Sequence changes in a minibinder against a GIY-YIG domain-containing protein

The target was a bacterial GIY-YIG domain-containing protein.

Target sequence: MFCVYILRSKLDKSFYIGFAENLKERLAKHNKGLVLSTKNLRPMELIYAEAYKSKKDALIREKRLKQFAKGFASLKGRLKYSLMLQG

Starting binder sequence: SEEFLRRLIEEMIEFFGEERLRRILEDPAQRIFLVEILREFVEEFRRRVEERGEEPEAVWRKLRKEFKEFMEFLREGLEEEEAEEEAAAGQ

Predicted starting complex, target first:
Amino acid sequence: MFCVYILRSKLDKSFYIGFAENLKERLAKHNKGLVLSTKNLRPMELIYAEAYKSKKDALIREKRLKQFAKGFASLKGRLKYSLMLQG
Amino acid sequence: SEEFLRRLIEEMIEFFGEERLRRILEDPAQRIFLVEILREFVEEFRRRVEERGEEPEAVWRKLRKEFKEFMEFLREGLEEEEAEEEAAAGQ
């Protein structure tokens, strides 16, 4: 089984989209600070997961969800940047 | 703030159409992101009007522009997904 999952940072509310064949092992790496992209955003909370029999289907799904996460992150950055400049 | 949220929802319906918006809302993962984006806009509107004293319609016009850019980004991704689904079904 191939898992696609969403984590939410309790620190800054950002999203992380990941792929794992062993979700428990992957989550442990995130929480131990062994994943560079989430190291400084811990604790990371698992908020959604789904499993696929096909690795190809899982990777396609991960790519789609990453587009949403990228859009969200970009929006938050623009809103926060605008607020900082205006005061 | 209820009026601001209603206006955002109306913009989504006009931009995507009811069918495409329904597809987003029926997908649990995509719904998570959409809900959080709406929450961010509602909170930003509240902060600008209530904390900074900005005029509500002026804030609406500024945030509407940012929201339309976000919706354009989503539409591009959804169109790519639809094309890939059609290609997979044809195989």

All structures were predicted, and every effect was inferred by comparing computed interfaces rather than by measurement.

Phe41Leu and Arg52Tyr, placed together in the starting binder, seemed favorable to predicted binding. In the binder's third helix, Leu41 kept the contact with target Leu75 and also reached Leu79, while position 52 moved from target Gln86 to Leu83. Broader hydrophobic packing may have helped, although neither change was tested alone. This mutant became the parent sequence.

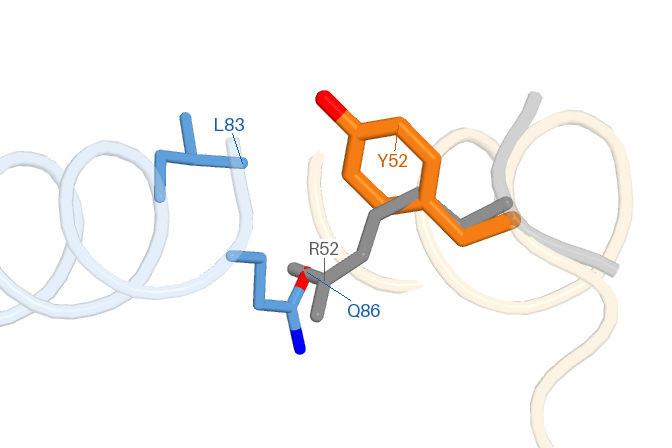
Arg52Tyr beside target Leu83 and Gln86, with the old side chain gray, the new one orange and target residues blue. The close-ups each come from a single predicted structure, whose polar contacts are dashed; the text goes by what most predictions agree on, which may be fewer bonds.

Carrying Asp27Asn and Phe73Leu, the modelled complex appeared far less stable than that of the parent sequence. Binder loop residue 27 traded its salt bridge to target Arg61 for a hydrogen bond. In the fourth helix, Leu73 only grazed the target, whereas phenylalanine had rested against its Gln67, Lys70 and Gly71. Either loss could have contributed.

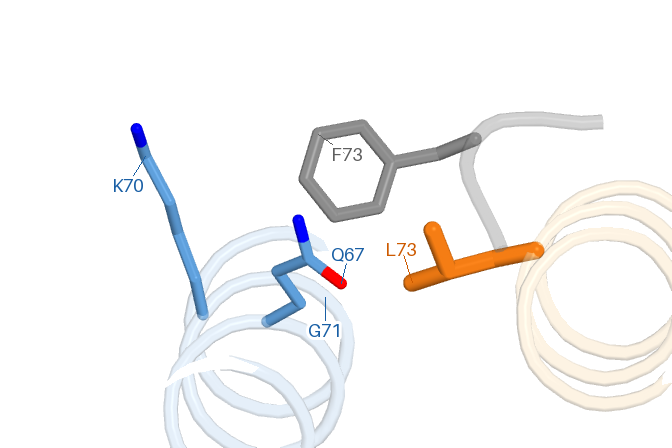
Phe73Leu with target Gln67, Lys70 and Gly71.

The predicted outcome of Ile32Ser was a large destabilization. Ile32, in the third helix, had lain against target Phe15, Ile47 and Tyr48, but serine made no lasting contact. It was probably too small and polar for this hydrophobic patch.

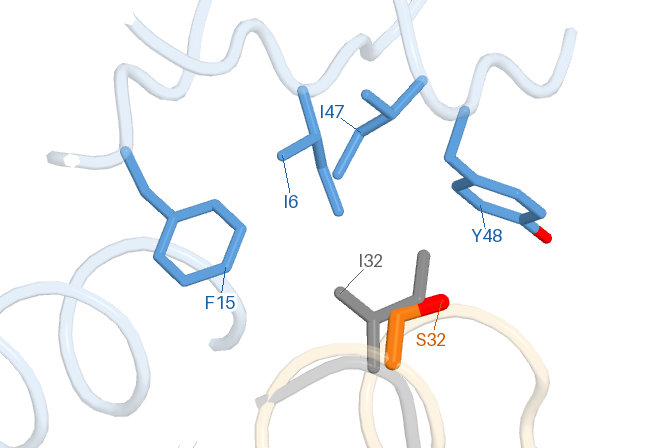
Ile32Ser with target Ile6, Phe15, Ile47 and Tyr48.

Ile32Val likely disfavored complex formation in the prediction. Valine retained target Phe15 but lost Ile47 and Tyr48, suggesting that the position needed reach as well as hydrophobicity.

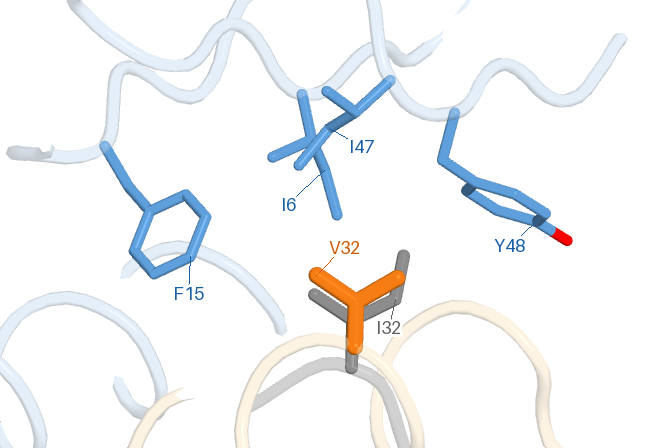
Ile32Val with target Ile6, Phe15, Ile47 and Tyr48.

Gln30Ala and Arg47Lys, placed in the parent sequence, seemed inconsequential for predicted binding. Alanine met target Phe68 as glutamine had, so the amide appeared dispensable. Further along the third helix, Lys47 gave up only a marginal contact with target Leu83. Neither change was kept.

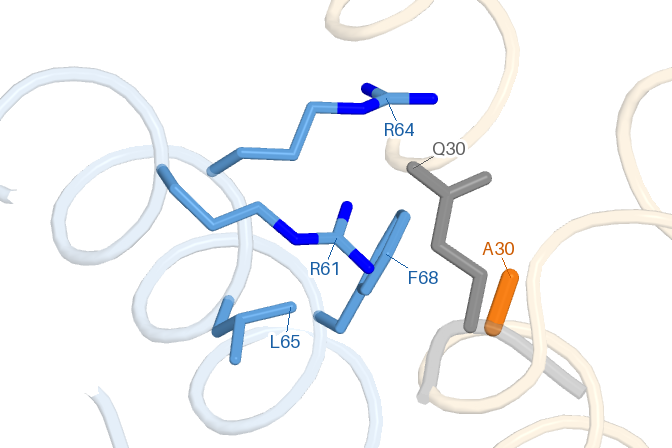
Gln30Ala with target Arg61, Arg64, Leu65 and Phe68.

With Gln30Trp and Phe33Tyr, the modelled complex appeared far less stable. Both original residues had touched target Phe68, and binder Phe33 had also nestled among target Ile6, Phe15, Ile17 and Ala69. The mutant could not be placed reliably on the target, so crowding by tryptophan and burial of the tyrosine hydroxyl remained conjectures.

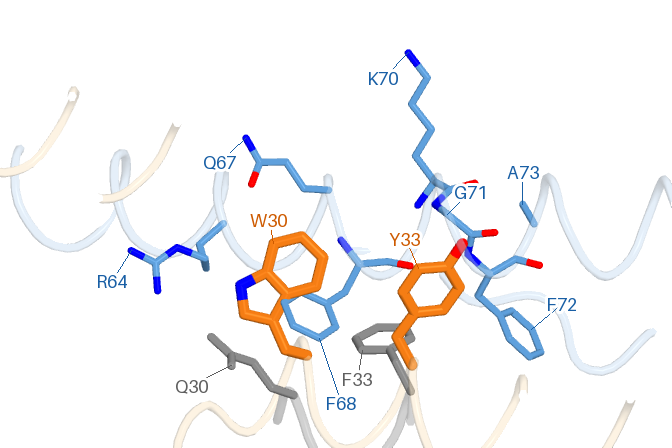
Gln30Trp and Phe33Tyr overlaid on the parent's pose, near target Gln67, Phe68, Gly71 and Phe72.

The computed effect of Ile32Trp was to destabilize the complex. Tryptophan still contacted target Phe15 and Ile47 but not Tyr48, and binder Glu36 lost its salt bridge to target Arg8. Taken with serine and valine, this suggested that the patch preferred isoleucine's shape to either more or less bulk.

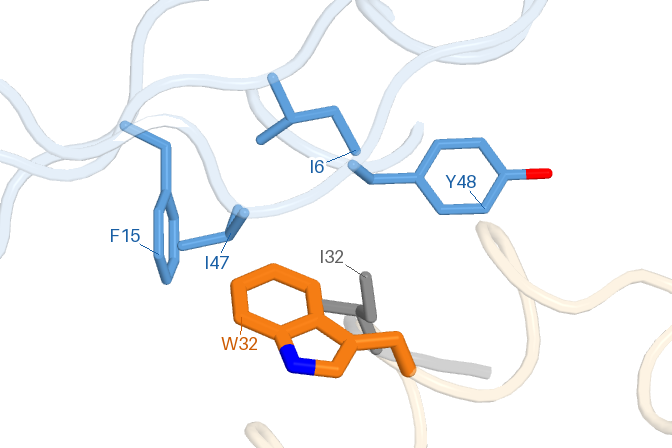
Ile32Trp with target Ile6, Phe15, Ile47 and Tyr48.

Ile24Leu with Glu66Gly was predicted to disfavor complex formation. Position 24, in the second helix, lost its hold on target Phe68. In the fourth helix, glycine gave up the salt bridge, backbone hydrogen bond and packing that Glu66 had made with target Arg78. Glycine also tends to loosen helices, but these effects could not be separated.

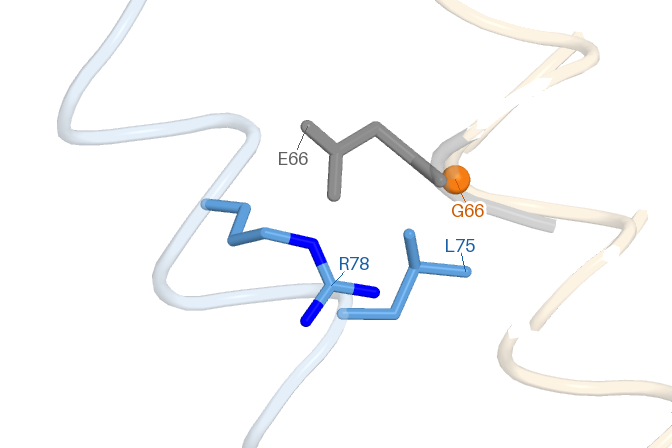
Glu66Gly with target Leu75 and Arg78.

Glu40Arg and Leu63Gly, introduced together, seemed highly unfavorable to predicted binding. Arg40 stayed against target Phe72 and gained a hydrogen bond to the backbone of target Lys13, but brought positive charge close to target Lys76. Gly63 lost a faint contact with target Leu79. Charge repulsion and a weakened fourth helix were both plausible causes.

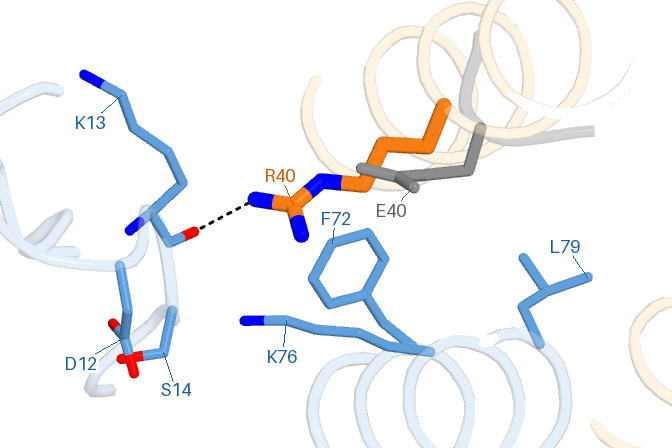
Glu40Arg with target Lys13, Phe72, Lys76 and Leu79.

Carrying Ala29Leu, the modelled complex appeared much less stable. Alanine, early in the third helix, had fitted against target Tyr48 and Leu65, and leucine additionally reached target Ile6, Glu50 and Arg61. The extra contacts probably reflected crowding, with a bulky nonpolar group pushed toward charged residues.

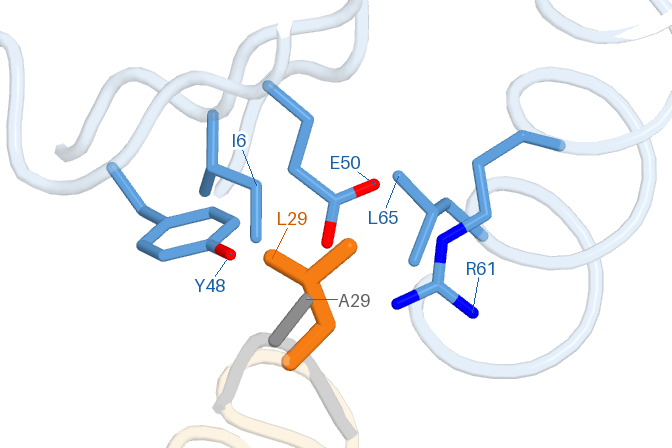
Ala29Leu with target Ile6, Tyr48, Glu50, Arg61 and Leu65.

The predicted outcome of Glu36Ala with Phe73Glu was a more stable complex. Ala36 gave up the salt bridge to target Arg8 but remained against target Phe15 and Phe72. Position 73 exchanged packing on target Gln67, Lys70 and Gly71 for a salt bridge to target Arg78. Removing a charge beside aromatic rings, adding one near arginine, or both may have helped. Both changes entered the parent sequence.

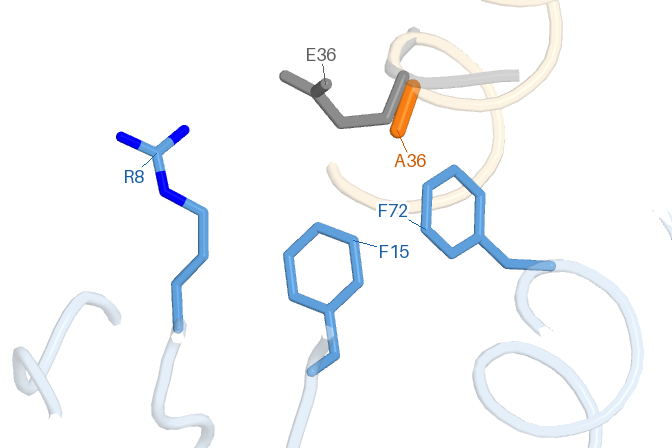
Glu36Ala with target Arg8, Phe15 and Phe72.

Lys62Glu with Leu74Met, both in the fourth helix, likely disfavored formation of the modelled complex. Position 62, previously just brushing target Gln86, formed a hydrogen bond to target Ser82. Met74 kept target Phe68 but lost Gln67, and binder Ile24 slipped off target Phe68. The lost packing may have outweighed the new bond.

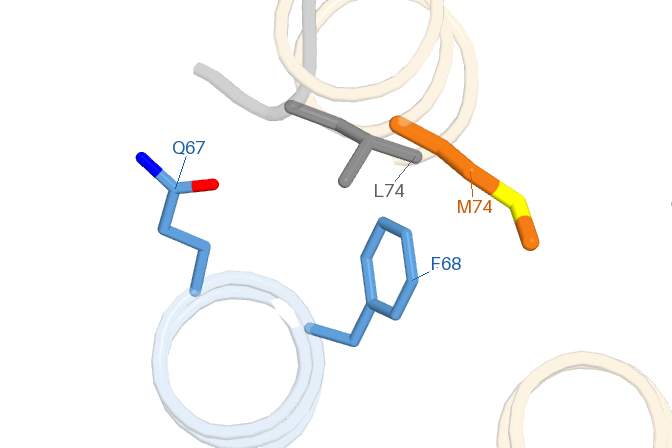
Leu74Met with target Gln67 and Phe68.

Glu81Leu, placed in the parent sequence, seemed favorable to predicted binding. This fourth-helix glutamate had engaged target Arg64 through packing, a salt bridge and a hydrogen bond to its backbone. Leucine instead lay along target Lys63 and Arg64, whose nonpolar stems probably suited it. Meanwhile binder Glu82 took over the salt bridge, and binder Leu78 gained contact with target Phe68. The change was carried forward.

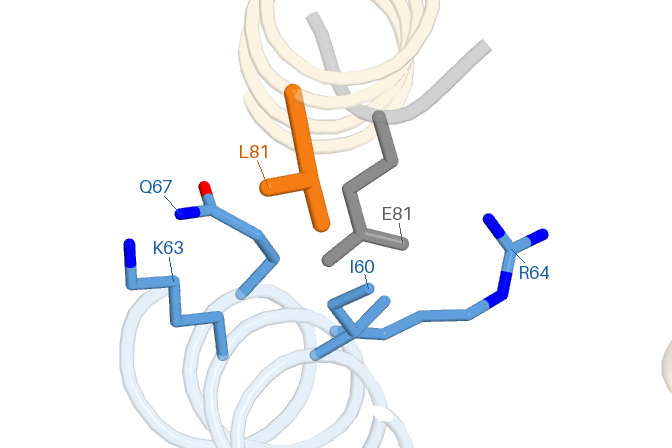
Glu81Leu with target Ile60, Lys63, Arg64 and Gln67.

Carrying Ala29Gly, the modelled complex appeared about as stable as that of the parent sequence. Alanine's packing against target Tyr48 and Leu65 faded to glancing contacts, so this site seemed to tolerate a smaller residue far better than a larger one. Alanine was retained.

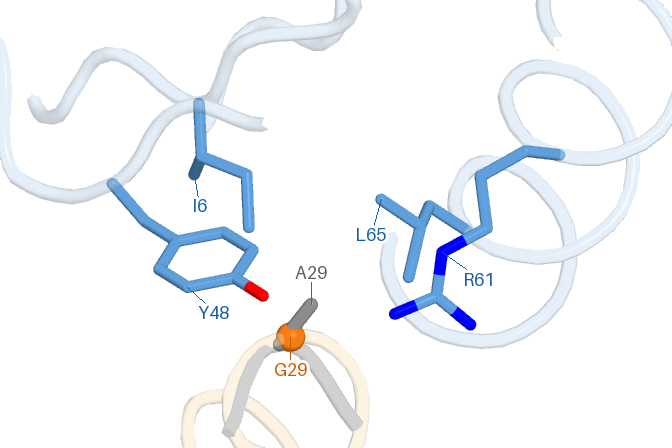
Ala29Gly with target Ile6, Tyr48, Arg61 and Leu65.

The computed result of Ala29Leu with Gln30His was a large destabilization. Leu29 again extended to target Ile6 and Arg61, while His30 preserved the contact with target Phe68. Binder Ile24, Ile32 and Leu74 lost contacts with target Phe68, Ile47 and Gln67, respectively. Crowding by leucine fitted its earlier behavior alone, although histidine could have contributed.

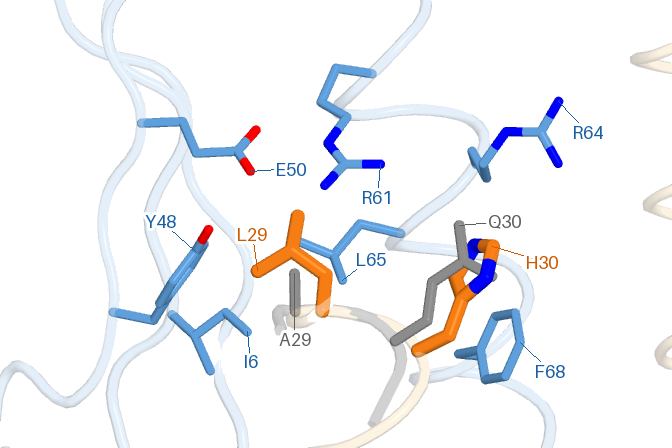
Ala29Leu and Gln30His with target Ile6, Tyr48, Arg61, Leu65 and Phe68.

Leu41Val with Arg47Lys was predicted to leave complex formation essentially unaffected. The shorter valine drew back from target Leu75 and Leu79, and lysine from target Leu83. New contacts, including binder Phe70 with target Leu75 and binder Glu66 with target Leu79, may have compensated. The parent sequence stayed as it was.

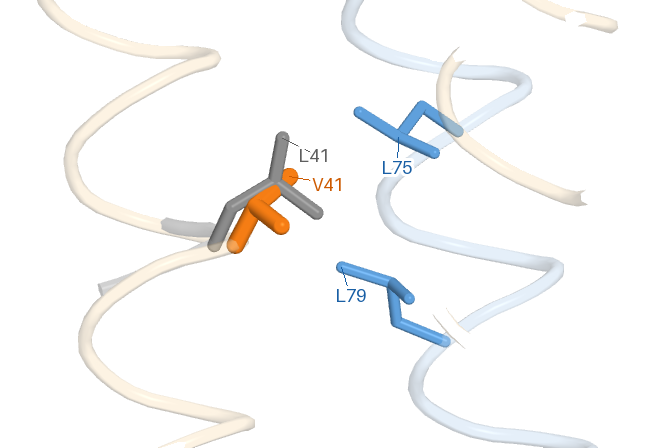
Leu41Val with target Leu75 and Leu79.

Phe33Glu, placed in the parent sequence, seemed strongly unfavorable to predicted binding. Glutamate still touched target Ile6, Phe15 and Phe68 but lost Ile17 and Ala69, and binder Ile32, Ile37 and Leu78 also lost packing. Burying a carboxylate in this nonpolar pocket was probably costly.

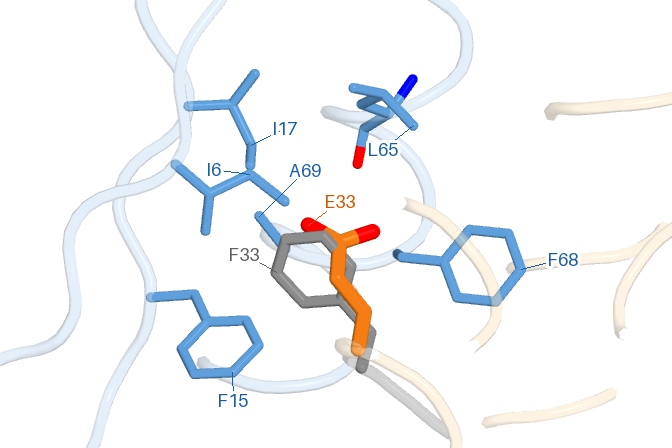
Phe33Glu with target Ile6, Phe15, Ile17, Leu65, Phe68 and Ala69.

The best design combined Glu36Ala, Phe41Leu, Arg52Tyr, Phe73Glu and Glu81Leu. Its interface was confidently modelled, and its predicted binding was far better than that of the starting binder.

Final binder sequence: SEEFLRRLIEEMIEFFGEERLRRILEDPAQRIFLVAILRELVEEFRRRVEEYGEEPEAVWRKLRKEFKEFMEELREGLEELEAEEEAAAGQ

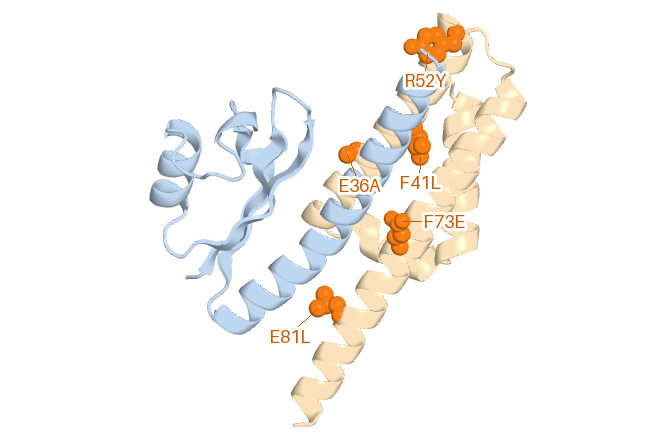
The final complex, with the target pale blue, the binder pale orange and side chains differing from the start as orange spheres.

Overall, the predictions favored a binder whose third helix fitted closely against the target's hydrophobic surface. They preferred phenylalanine at 33, in the pocket around target Ile6, Phe15, Ile17 and Phe68, isoleucine at 32, against target Phe15, Ile47 and Tyr48, and a small residue at 29. In the fourth helix, they favored leucine at 81, along target Lys63 and Arg64. Binder Ala36, Leu41, Tyr52 and Glu73 were supported only as members of paired changes.

Around this core, the favored design set acidic residues opposite target arginines, with Asp27 facing Arg61, Glu82 facing Arg64, and Glu66, Glu69 and Glu73 facing Arg78. The predictions argued most directly against leucine at 29, against smaller, polar or much bulkier residues at 32, and against a negative charge at 33. On the weaker evidence of paired changes, they also discouraged enlarging positions 30 and 33 together, removing the acids at 27 or 66, putting glycine in the fourth helix, and placing positive charge beside target Lys76.